# Reading an antibody interface against an ArsR family regulator, edit by edit

Target, ArsR family transcriptional regulator from Methanomassiliicoccales: MDARSISRVMNDDYCARMLVWAMEAPRTVAEMSNSLGIPISACYNRVHLLEGLDLMECVERRRSPSGKFIMVYSSRIRKATIFVDRGAMRVRLELNDGKVEDLPLLDADELL

Starting binder, an antibody Fv with heavy chain H: and light chain L:, each numbered sequentially: VH: DVQLQESGPSLVKPSQTLSLTCSVTGDSVAITKWSWIRKFPGNRLEYMGYVDDSGSTFYNPSLKSRISITRDTSKNQYYLDLNSVTTEDTATYYCANEGLQYWGQGTLVTVSA VL: DIVLTQSPATLSVTPGNSVSLSCRASQSIDFALHWYQQKSHESPRLLIKYIFIRLSGIPSRFRGRGRGTRFRLSINSVETEDFGMYFCQQSENDLLTFGGGTKLEIK

Predicted structure:
């Protein structure tokens, strides 16, 4: 995981809120959308992004009445700390498996 | 290790039905979405559609009256039928998994009298 | 249909130099933009999904960036194996669409 990837996530309001919401309990995409007031398509895009960054994981598959699989996701973040060190913003991530990442936090202008 | 392979005729006459098979190993066609894509001469890629885990389909509206995508979960295969072909359907046809990460090698189908 | 416009159509570069390929969407596609490489007589190869996530085995010289409607693929210090076609693809809805491609060729 690199500074650009984590900064992109931390600077996206929807990603941050979804990560926090899924820390309490596993959530479906529909539950995230309804509970957080985020459009369903934006939730799907962000779940796939967060899975690709290994920050969210599918922990259960349910079969719906229509026969489709409904994926249930949990945040892999145990603790996140945003702090200033030597004049720069940083983020420290503790993951559920005990891994720790300490990375600079780039602002939105630096990402584009 | 997901592998996909297209098979079927390389030459089809106008007005006939183009029929292709995708054989899948390393994953189940019963579980996720399985797609067909084609590449025309001149490097234009066109998404044709998919069959999903419930057996439901999505078709590109430009093909909707002519296309059928089906599957046989016991053989771990899925199929493309394209009716009433013309020379404009000459392309390399690919099958691909969900997310279009794994593709078959592609099969060139020429539509010619 | 969501139209993806790639530019330039052809990009000539000397190995060792860096390039940036452009993809523009006709409407916002959020994070749902992916990049493929296709060499002659090969199938498309997914390089980067969701703007900036490199797939396993993709060299770090490939980097994606962008937001909403404007996206770029950067290749730092182009190597001889990088020459070929590059396509962007969107998955915002079920009707997936591809860009017209950029041919990366030796100068």
């Amino acid at each position: 995981m690199d500074a650009r990837s984590i900064s992109r996530v931390m600077n996206d309001d929807y990603c941050a809120r979804m990560l926090v919401w899924a820390m309490e309990a596993p959530r479906t995409v529909a539950e995230m959308s309804n509970s957080l007031g985020i459009p369903i398509s934006a939730c799907y895009n962000r779940v796939h992004l967060l899975e690709g960054l290994d920050l969210m994981e599918c922990v259960e598959r349910r079969r719906s009445p229509s026969g489709k699989f409904i994926m249930v996701y949990s945040s892999r973040i145990r603790k996140a700390t945003i702090f200033v060190d030597r004049g720069a913003m940083r983020v420290r991530l503790e993951l559920n498996d005990g891994k720790v990442e300490d990375l600079p936090l780039l602002d939105a202008d630096e990402l584009l | 290790d997901v592998q996909l392979q297209e098979s079927g005729p390389s030459l089809v006459k106008p007005s006939q039905t183009l029929s292709l098979t995708c054989s899948v190993t390393g994953d189940s066609v019963a579980i996720t979405k399985w797609s067909w894509i084609r590449k025309f001469p001149g490097n234009r890629l066109e998404y044709m559609g998919y069959v999903d885990d419930s057996g439901s389909t999505f078709y590109n509206p430009s093909l909707k009256s002519r296309i059928s995508i089906t599957r046989d979960t016991s053989k771990n295969q899925y199929y493309l039928d394209l009716n009433s072909v013309t020379t404009e359907d000459t392309a390399t046809y690919y099958c691909a998994n969900e997310g279009l990460q794994y593709w078959g090698q592609g099969t060139l189908v020429t539509v010619s009298a | 249909d969501i139209v993806l416009t790639q530019s330039p159509a052809t990009l000539s570069v000397t190995p060792g130099n860096s390039v940036s390929l452009s993809c523009r969407a006709s409407q916002s596609i959020d994070f749902a933009l992916h990049w493929y490489q296709q060499k002659s007589h090969e199938s498309p190869r997914l390089l980067i999904k969701y703007i900036f996530i490199r797939l396993s085995g993709i060299p770090s010289r490939f980097r994606g960036r962008g937001r909403g409607t404007r996206f770029r693929l950067s290749i730092n210090s182009v190597e001889t194996e990088d020459f070929g076609m590059y396509f962007c693809q969107q998955s915002e809805n079920d009707l997936l669409t591809f860009g017209g491609g950029t041919k990366l060729e030796i100068k």

Every structure and every effect on binding below is computed, judged from how a structure prediction model scored the interface; nothing here is measured.

## L:Asp30→Trp + L:Tyr50→His

In what direction, if any, would L:Asp30→Trp + L:Tyr50→His, made together on the starting design (the first parent), move predicted binding to the target?

Downward, by a large margin in the prediction. In the parent, L:Asp30 in CDR-L1 forms a salt bridge with target Arg46, and L:Tyr50 in CDR-L2 packs against target His48 and Leu49. The variant has no reliably placed interface, so its new contacts can't be read. Trp cannot replace the acid's charge, which may contribute, but the two edits are not separated. The parent stands.

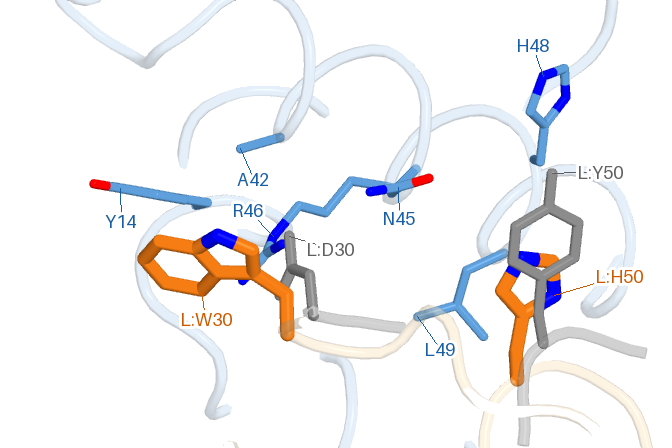
L:Asp30→Trp and L:Tyr50→His, old side chains gray, new ones orange and target residues blue, including Asn45, Arg46, His48 and Leu49. Throughout, dashed lines are the polar contacts of just the one model drawn; the discussion ignores those that don't recur across predictions.

## L:Phe31→His

Tell me what L:Phe31→His does to predicted affinity for the target.

It lowers it greatly, according to the model. L:Phe31 sits in CDR-L1 and packs on target Asp12, Arg46 and Leu49. With His there, the model no longer settles on a trustworthy pose. This is a single edit, so the predicted loss belongs to it. A likely reason is that His is smaller and more polar than Phe, a poorer fit for a greasy contact. The parent is unchanged.

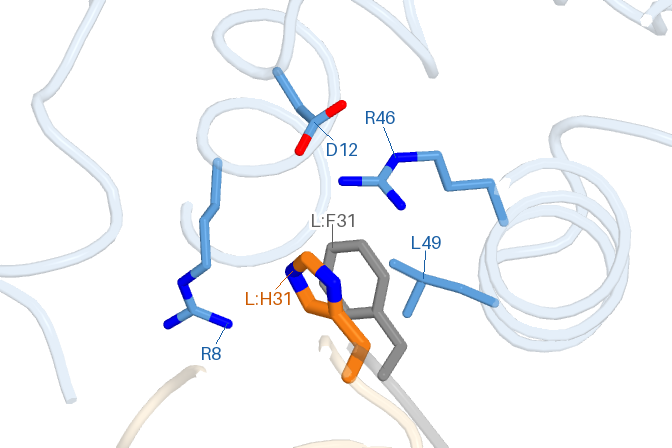
L:Phe31→His beside target Arg8, Asp12, Arg46 and Leu49.

## L:Asp30→Thr + L:Phe31→Lys

Quick sanity check on L:Asp30→Thr + L:Phe31→Lys: predicted gain, loss, or wash?

Loss, and a large one as modelled. The parent pairs the negative charge of L:Asp30 with target Arg46, while neighboring L:Phe31 packs on Asp12, Arg46 and Leu49. Thr has no charge, and Lys brings a positive one close to a target arginine. That change in charge is a plausible cause, though the variant's pose is too uncertain to show it, and the edits cannot be weighed apart. The parent is kept.

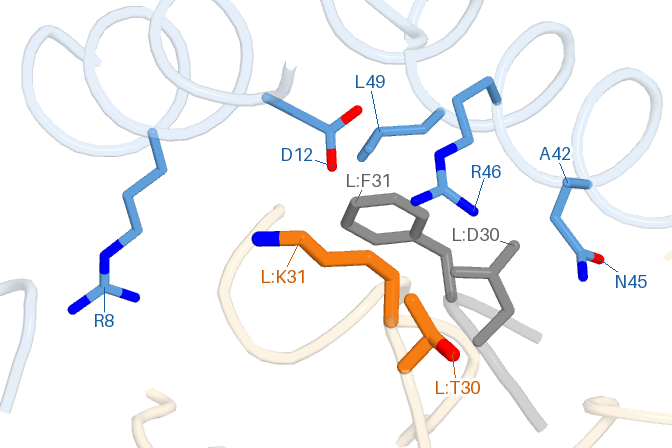
L:Asp30→Thr and L:Phe31→Lys, with target Asp12, Asn45, Arg46 and Leu49 among the residues drawn.

## H:Asp52→Leu + L:Phe31→Gly

For the H:Asp52→Leu + L:Phe31→Gly variant, indicate the direction of any change in predicted binding to the target.

Downward: binding is expected to deteriorate severely. H:Asp52, in CDR-H2, makes a salt bridge with target Lys68; L:Phe31 supplies aromatic packing on Asp12, Arg46 and Leu49. Leu cannot carry the charge and Gly has no side chain to pack, so both contacts probably suffer. With no dependable pose, their shares stay unknown. The parent carries on as before.

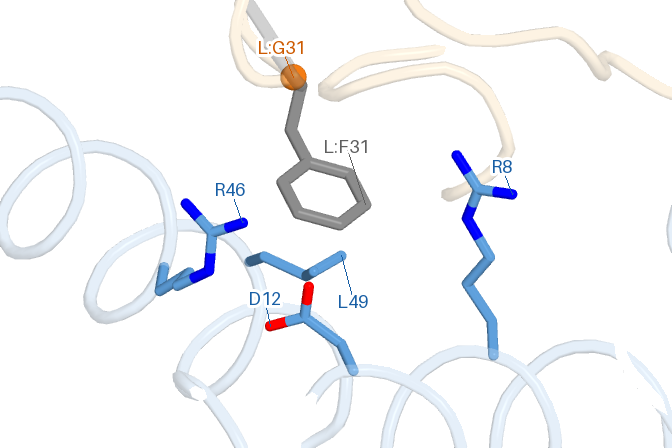
L:Phe31→Gly, the variant laid onto the earlier design's pose, with target Arg8, Asp12, Arg46 and Leu49.

## H:Asp53→Asn + L:Phe52→Trp

Classify the predicted effect of H:Asp53→Asn + L:Phe52→Trp on interface affinity: enhancing, neutral, or detrimental?

Detrimental, in the model's estimate. In CDR-H2, H:Asp53 packs on target Lys68 and Phe69 and its side chain hydrogen-bonds to the backbone of Phe69; Asn keeps only the packing on Phe69. In CDR-L2, L:Phe52 packs on Ser5, Arg8, Leu49 and Leu53. Trp gains a hydrogen bond to Ser5 but gives up Leu53. The lost contacts may outweigh the new one, but the pair hides which edit matters more. Neither is carried forward.

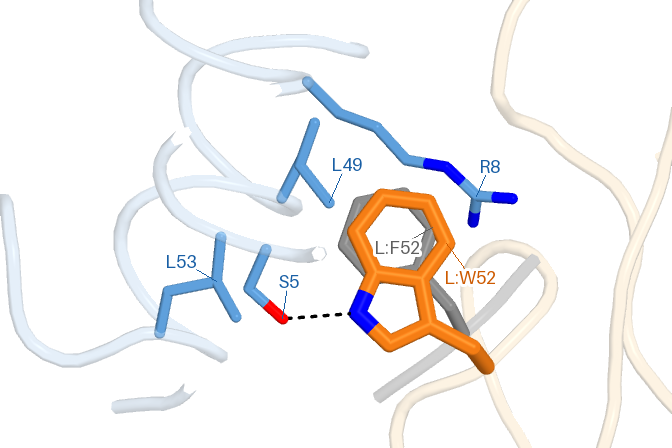
L:Phe52→Trp with target Ser5, Arg8, Leu49 and Leu53.

## L:Ile53→Ser

In what direction, if any, would L:Ile53→Ser move predicted binding to the target?

Downward, the prediction says. L:Ile53, in CDR-L2, packs on target Leu49, Gly52 and Leu53. Ser stays near all three but makes only marginal contact. Since this edit stands alone, the inference is fairly direct: a small polar side chain cannot fill the space a greasy one occupied beside two leucines. Ile remains in the parent.

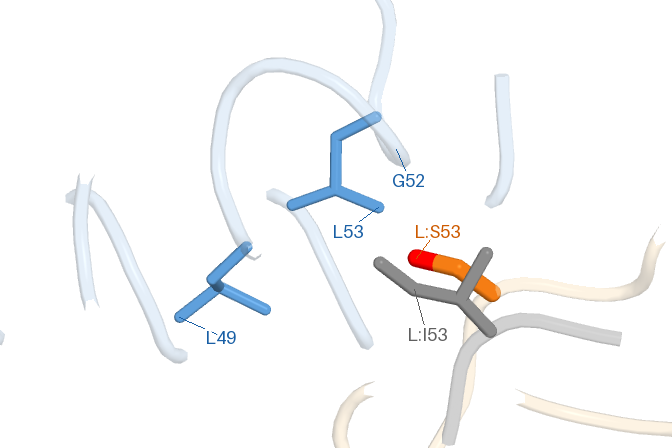
L:Ile53→Ser with target Leu49, Gly52 and Leu53.

## H:Ser54→Tyr + L:Tyr50→Ile

Tell me what H:Ser54→Tyr + L:Tyr50→Ile does to predicted affinity for the target.

It lowers it drastically in the computed ranking. H:Ser54, in CDR-H2, lies against target Gly67 and Lys68, while L:Tyr50 packs on His48 and Leu49. The model cannot place the variant with confidence. Tyr may be too bulky for the spot Ser fills, and Ile lacks an aromatic ring, but nothing here tells the two effects apart. The parent holds.

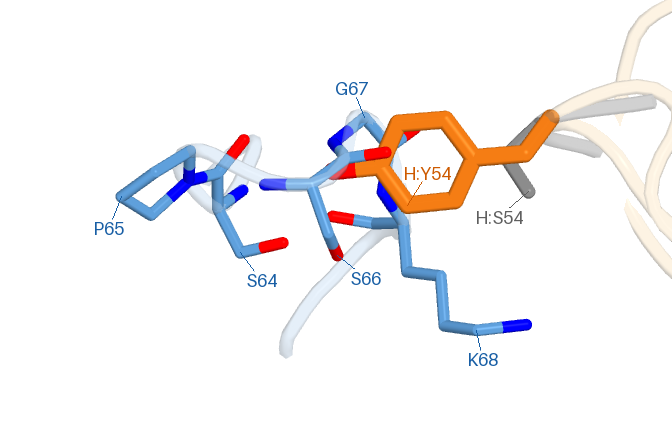
H:Ser54→Tyr, the variant laid onto the earlier design's pose, with target Ser66, Gly67 and Lys68 among the residues drawn.

## H:Val29→Ile + H:Lys33→Tyr

Quick sanity check on H:Val29→Ile + H:Lys33→Tyr: predicted gain, loss, or wash?

Loss, by the model's reckoning. Both residues belong to CDR-H1, and neither has a steady contact with the target before or after the edits. The contacts therefore don't explain the result. Residues away from the interface can still affect a prediction, but how these do so is not visible. Both original residues stay.

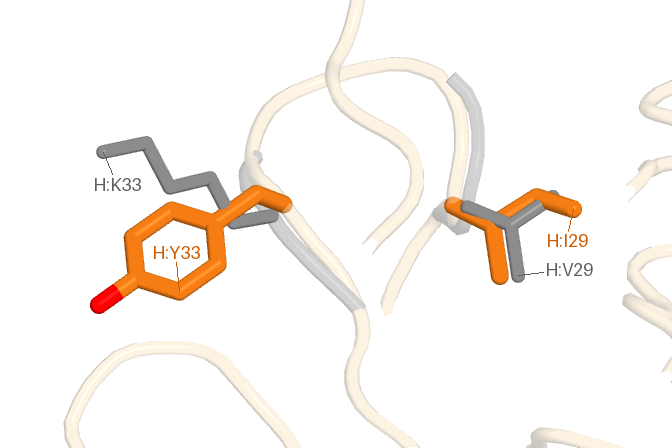
H:Val29→Ile and H:Lys33→Tyr, the old binder laid onto the new pose, with no target residue close enough to be drawn.

## H:Asp53→Ser + H:Gly99→Phe

For the H:Asp53→Ser + H:Gly99→Phe variant, indicate the direction of any change in predicted binding to the target.

Upward: binding is expected to improve. Ser at H:53 gives up Asp's packing on target Lys68 and Phe69 but keeps the side-chain hydrogen bond to the backbone of Phe69. In CDR-H3, H:Gly99 had no steady target contact; Phe packs on His48. That added aromatic contact is a reasonable source of the gain, though the edits were not tested apart. Both now enter the parent.

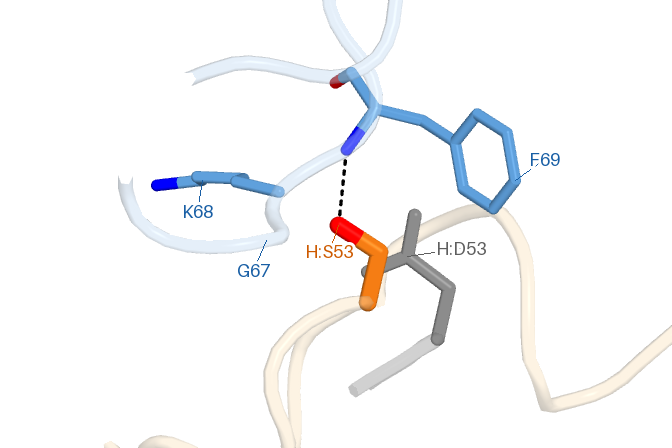
H:Asp53→Ser with target Gly67, Lys68 and Phe69.

## H:Ser53→Trp

Classify the predicted effect of H:Ser53→Trp on interface affinity: enhancing, neutral, or detrimental?

Detrimental, and heavily so in the model. Trp packs on target Lys68 but loses Ser's hydrogen bond to the backbone of Phe69. Damage appears nearby too: H:Asp52 loses its salt bridge with Lys68 and H:Ser54 its packing there, while L:Tyr50 no longer packs on Leu49. The likely reason is bulk, with a large side chain disturbing its neighbors. Ser53 is retained.

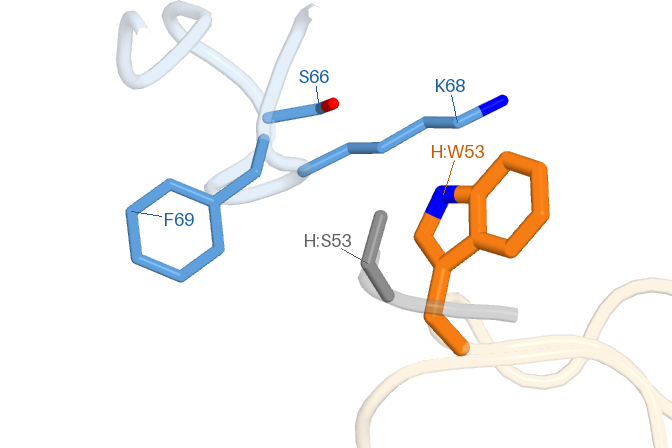
H:Ser53→Trp with target Ser66, Lys68 and Phe69.

## H:Glu98→Tyr + H:Phe99→His

In what direction, if any, would H:Glu98→Tyr + H:Phe99→His move predicted binding to the target?

Downward, as computed. Both positions are in CDR-H3. H:Glu98 has no steady target contact, and neither does Tyr in its place. At H:99, His still packs on target His48, as Phe did. The listed contacts thus look alike and leave the decline unexplained; nor can it be assigned to one edit. The parent keeps Glu98 and Phe99.

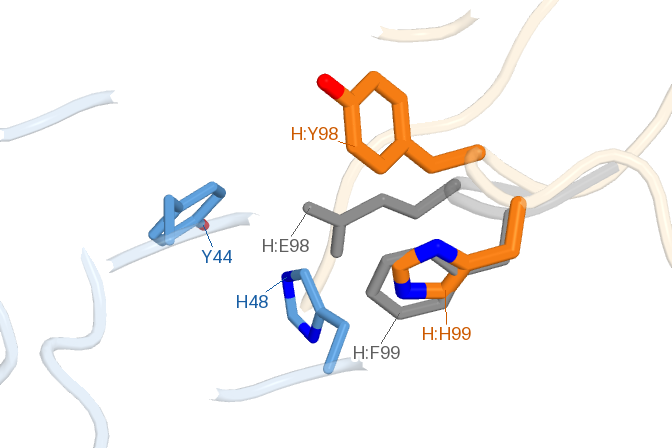
H:Glu98→Tyr and H:Phe99→His with target Tyr44 and His48.

## L:Phe31→His + L:Tyr50→Phe

Tell me what L:Phe31→His + L:Tyr50→Phe does to predicted affinity for the target.

It lowers it sharply, the model suggests. His31 still packs on target Asp12 and Leu49 but loses Arg46. Phe50 keeps Tyr's packing on Asn45, His48 and Leu49. Elsewhere, L:Phe52 loses its packing on Leu49 and Leu53, and L:Glu92 its hydrogen bond to Asn45. The more polar His is the likelier culprit, since it also fared badly alone on the starting design. The parent stays put.

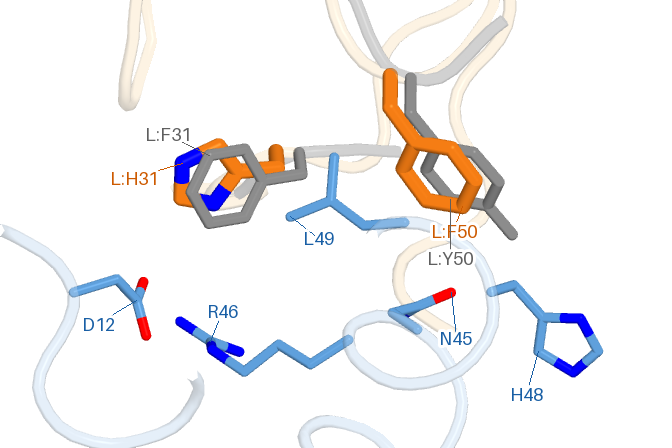
L:Phe31→His and L:Tyr50→Phe, with target Asp12, Asn45, Arg46, His48 and Leu49.

## L:Tyr50→Phe

Quick sanity check on L:Tyr50→Phe: predicted gain, loss, or wash?

Wash: the prediction barely distinguishes the two. Phe packs on the same target residues as Tyr: Asn45, His48 and Leu49. The edit removes only a hydroxyl, so the aromatic ring probably does most of the work here. This also makes Phe50 an unlikely cause of the large predicted loss seen when it was paired with His31. With no clear advantage, Phe is not adopted, and the parent keeps Tyr50.

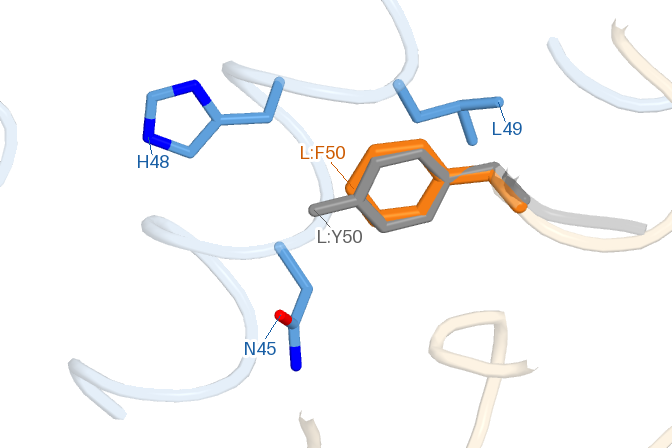
L:Tyr50→Phe with target Asn45, His48 and Leu49.

## L:Phe31→Ser + L:Phe52→Ser

For the L:Phe31→Ser + L:Phe52→Ser variant, indicate the direction of any change in predicted binding to the target.

Downward: binding is predicted to deteriorate badly. L:Phe31 packs on target Asp12, Arg46 and Leu49; L:Phe52 covers Ser5, Arg8, Leu49 and Leu53. Replacing two large aromatic side chains with small polar ones probably strips away much of the light chain's packing. The model finds no secure pose, so how the loss divides between them is unknown. Both Phe residues remain.

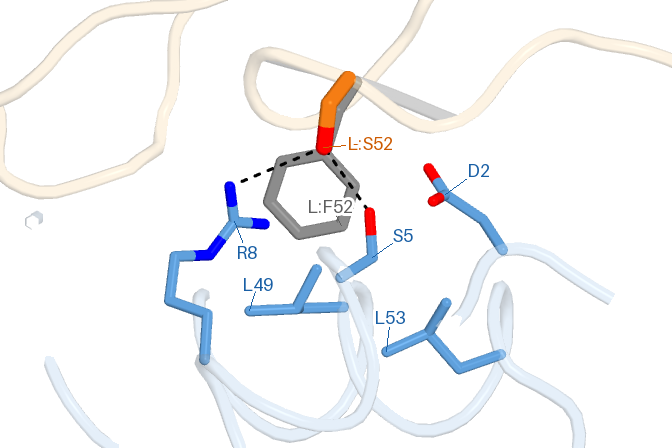
L:Phe52→Ser with target Asp2, Ser5, Arg8, Leu49 and Leu53.

## L:Ile53→Val

Classify the predicted effect of L:Ile53→Val on interface affinity: enhancing, neutral, or detrimental?

Enhancing, in the model's view. Val is slightly smaller than Ile but just as greasy. It keeps the packing on target Gly52 and Leu53 and loses that on Leu49. Fewer contacts don't explain a gain, so the reason stays open; what can be said is that a branched, nonpolar side chain is still tolerated here. Val53 joins the parent.

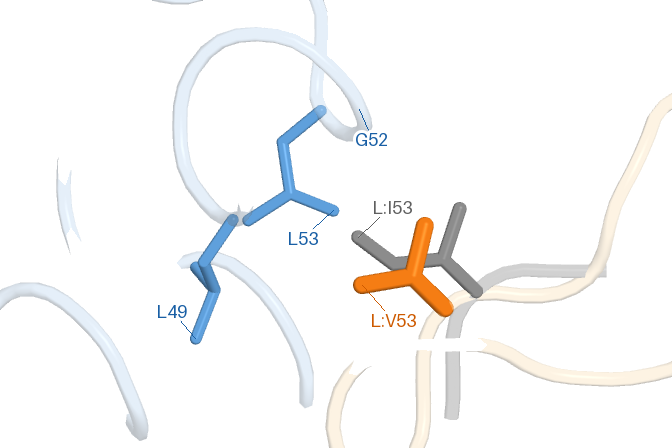
L:Ile53→Val with target Leu49, Gly52 and Leu53.

## L:Lys49→Arg + L:Val53→Ala

In what direction, if any, would L:Lys49→Arg + L:Val53→Ala move predicted binding to the target?

Downward, on the computed evidence. L:Lys49, a framework residue, only grazes target Gly52; Arg only grazes His48 instead. At L:53, Ala still packs on Leu53 but loses Gly52. Ala's smaller greasy surface may be part of the cause, though the accompanying framework edit prevents a firm assignment. Lys49 and Val53 stay in the parent.

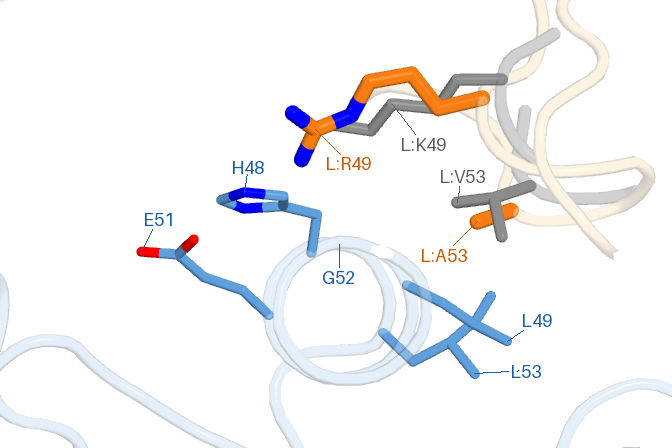
L:Lys49→Arg and L:Val53→Ala, with target His48, Leu49, Gly52 and Leu53 among the residues drawn.

## H:Lys33→Arg + H:Ser53→Tyr

Tell me what H:Lys33→Arg + H:Ser53→Tyr does to predicted affinity for the target.

It lowers it, the model indicates. H:33 has no steady target contact with either residue. Tyr53 packs on target Lys68 but loses Ser's hydrogen bond to the backbone of Phe69, and H:Asp52 loses its salt bridge with Lys68. Trp at H:53 showed the same pattern, so excess bulk is again a fair inference, although Arg33 may also contribute. The parent is not altered.

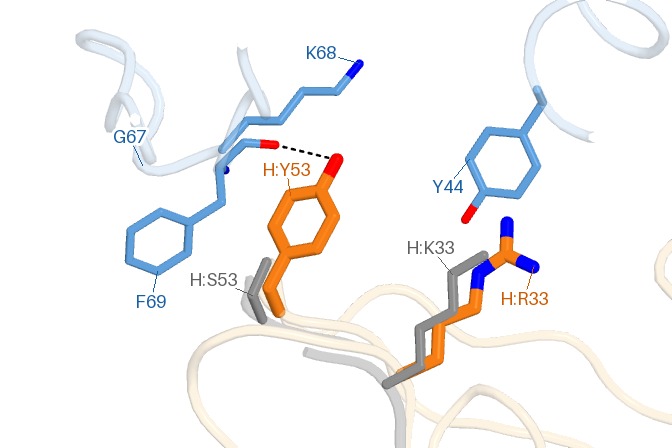
H:Lys33→Arg and H:Ser53→Tyr with target Tyr44, Gly67, Lys68 and Phe69.

## H:Ala30→Ser + L:Glu92→Asp

Quick sanity check on H:Ala30→Ser + L:Glu92→Asp: predicted gain, loss, or wash?

Gain, so far as the model can tell. In CDR-H1, H:30 makes only slight contact with target Phe69 before and after. In CDR-L3, Asp92 keeps Glu's hydrogen bond to Asn45 with a shorter side chain. L:Phe31 also gains packing on Arg8, which may help, but no variant shows which edit brings that about. Both edits are carried forward.

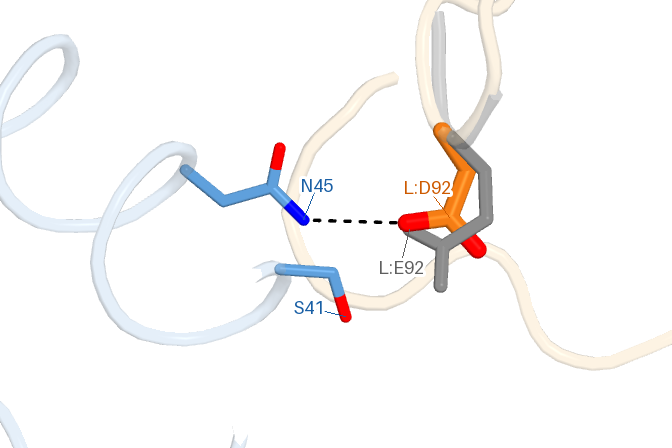
L:Glu92→Asp with target Ser41 and Asn45.

## The final design

The last variant is the overall best. It carries H:Ala30→Ser, H:Asp53→Ser, H:Gly99→Phe, L:Ile53→Val and L:Glu92→Asp, and is predicted to bind far better than the starting design.

Final binder: VH: DVQLQESGPSLVKPSQTLSLTCSVTGDSVSITKWSWIRKFPGNRLEYMGYVDSSGSTFYNPSLKSRISITRDTSKNQYYLDLNSVTTEDTATYYCANEFLQYWGQGTLVTVSA VL: DIVLTQSPATLSVTPGNSVSLSCRASQSIDFALHWYQQKSHESPRLLIKYIFVRLSGIPSRFRGRGRGTRFRLSINSVETEDFGMYFCQQSDNDLLTFGGGTKLEIK

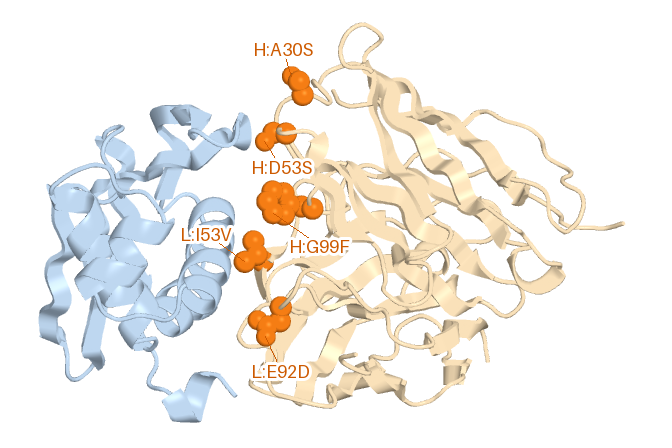
The whole final complex, target pale blue and binder pale orange, with side chains that differ from the start as orange spheres.

## What this target wants from a binder

The predictions favor a greasy, aromatic light-chain surface. L:Phe31 is the clearest case: His alone does badly, and every pair that replaces this Phe fails heavily. L:Phe52 also looks best kept, though Trp and Ser were tried there only in pairs. At L:50, an aromatic ring seems to be enough, since Tyr and Phe are predicted to perform alike. L:53 favors a branched nonpolar side chain, Val over Ile; Ser is worse, and Ala probably is too.

Around this surface, charge and polarity matter. L:Asp30 faces target Arg46 and H:Asp52 faces Lys68, so acids suit both places, although their replacements were never tested alone. At L:92, either acid can hydrogen-bond to Asn45.

H:53 favors a small side chain that can hydrogen-bond to the backbone of Phe69. Trp is strongly disfavored, and Tyr appears to be. H:Ser54 is probably best left small. Phe at H:99 offers useful packing on His48, with His a doubtful substitute.

Avoid bulk at H:53, polar replacements at L:31 and L:53, and added positive charge near the target's arginines. L:Arg63 and L:Arg67 already sit close to target Arg4 and Arg8; they are untested places to look next.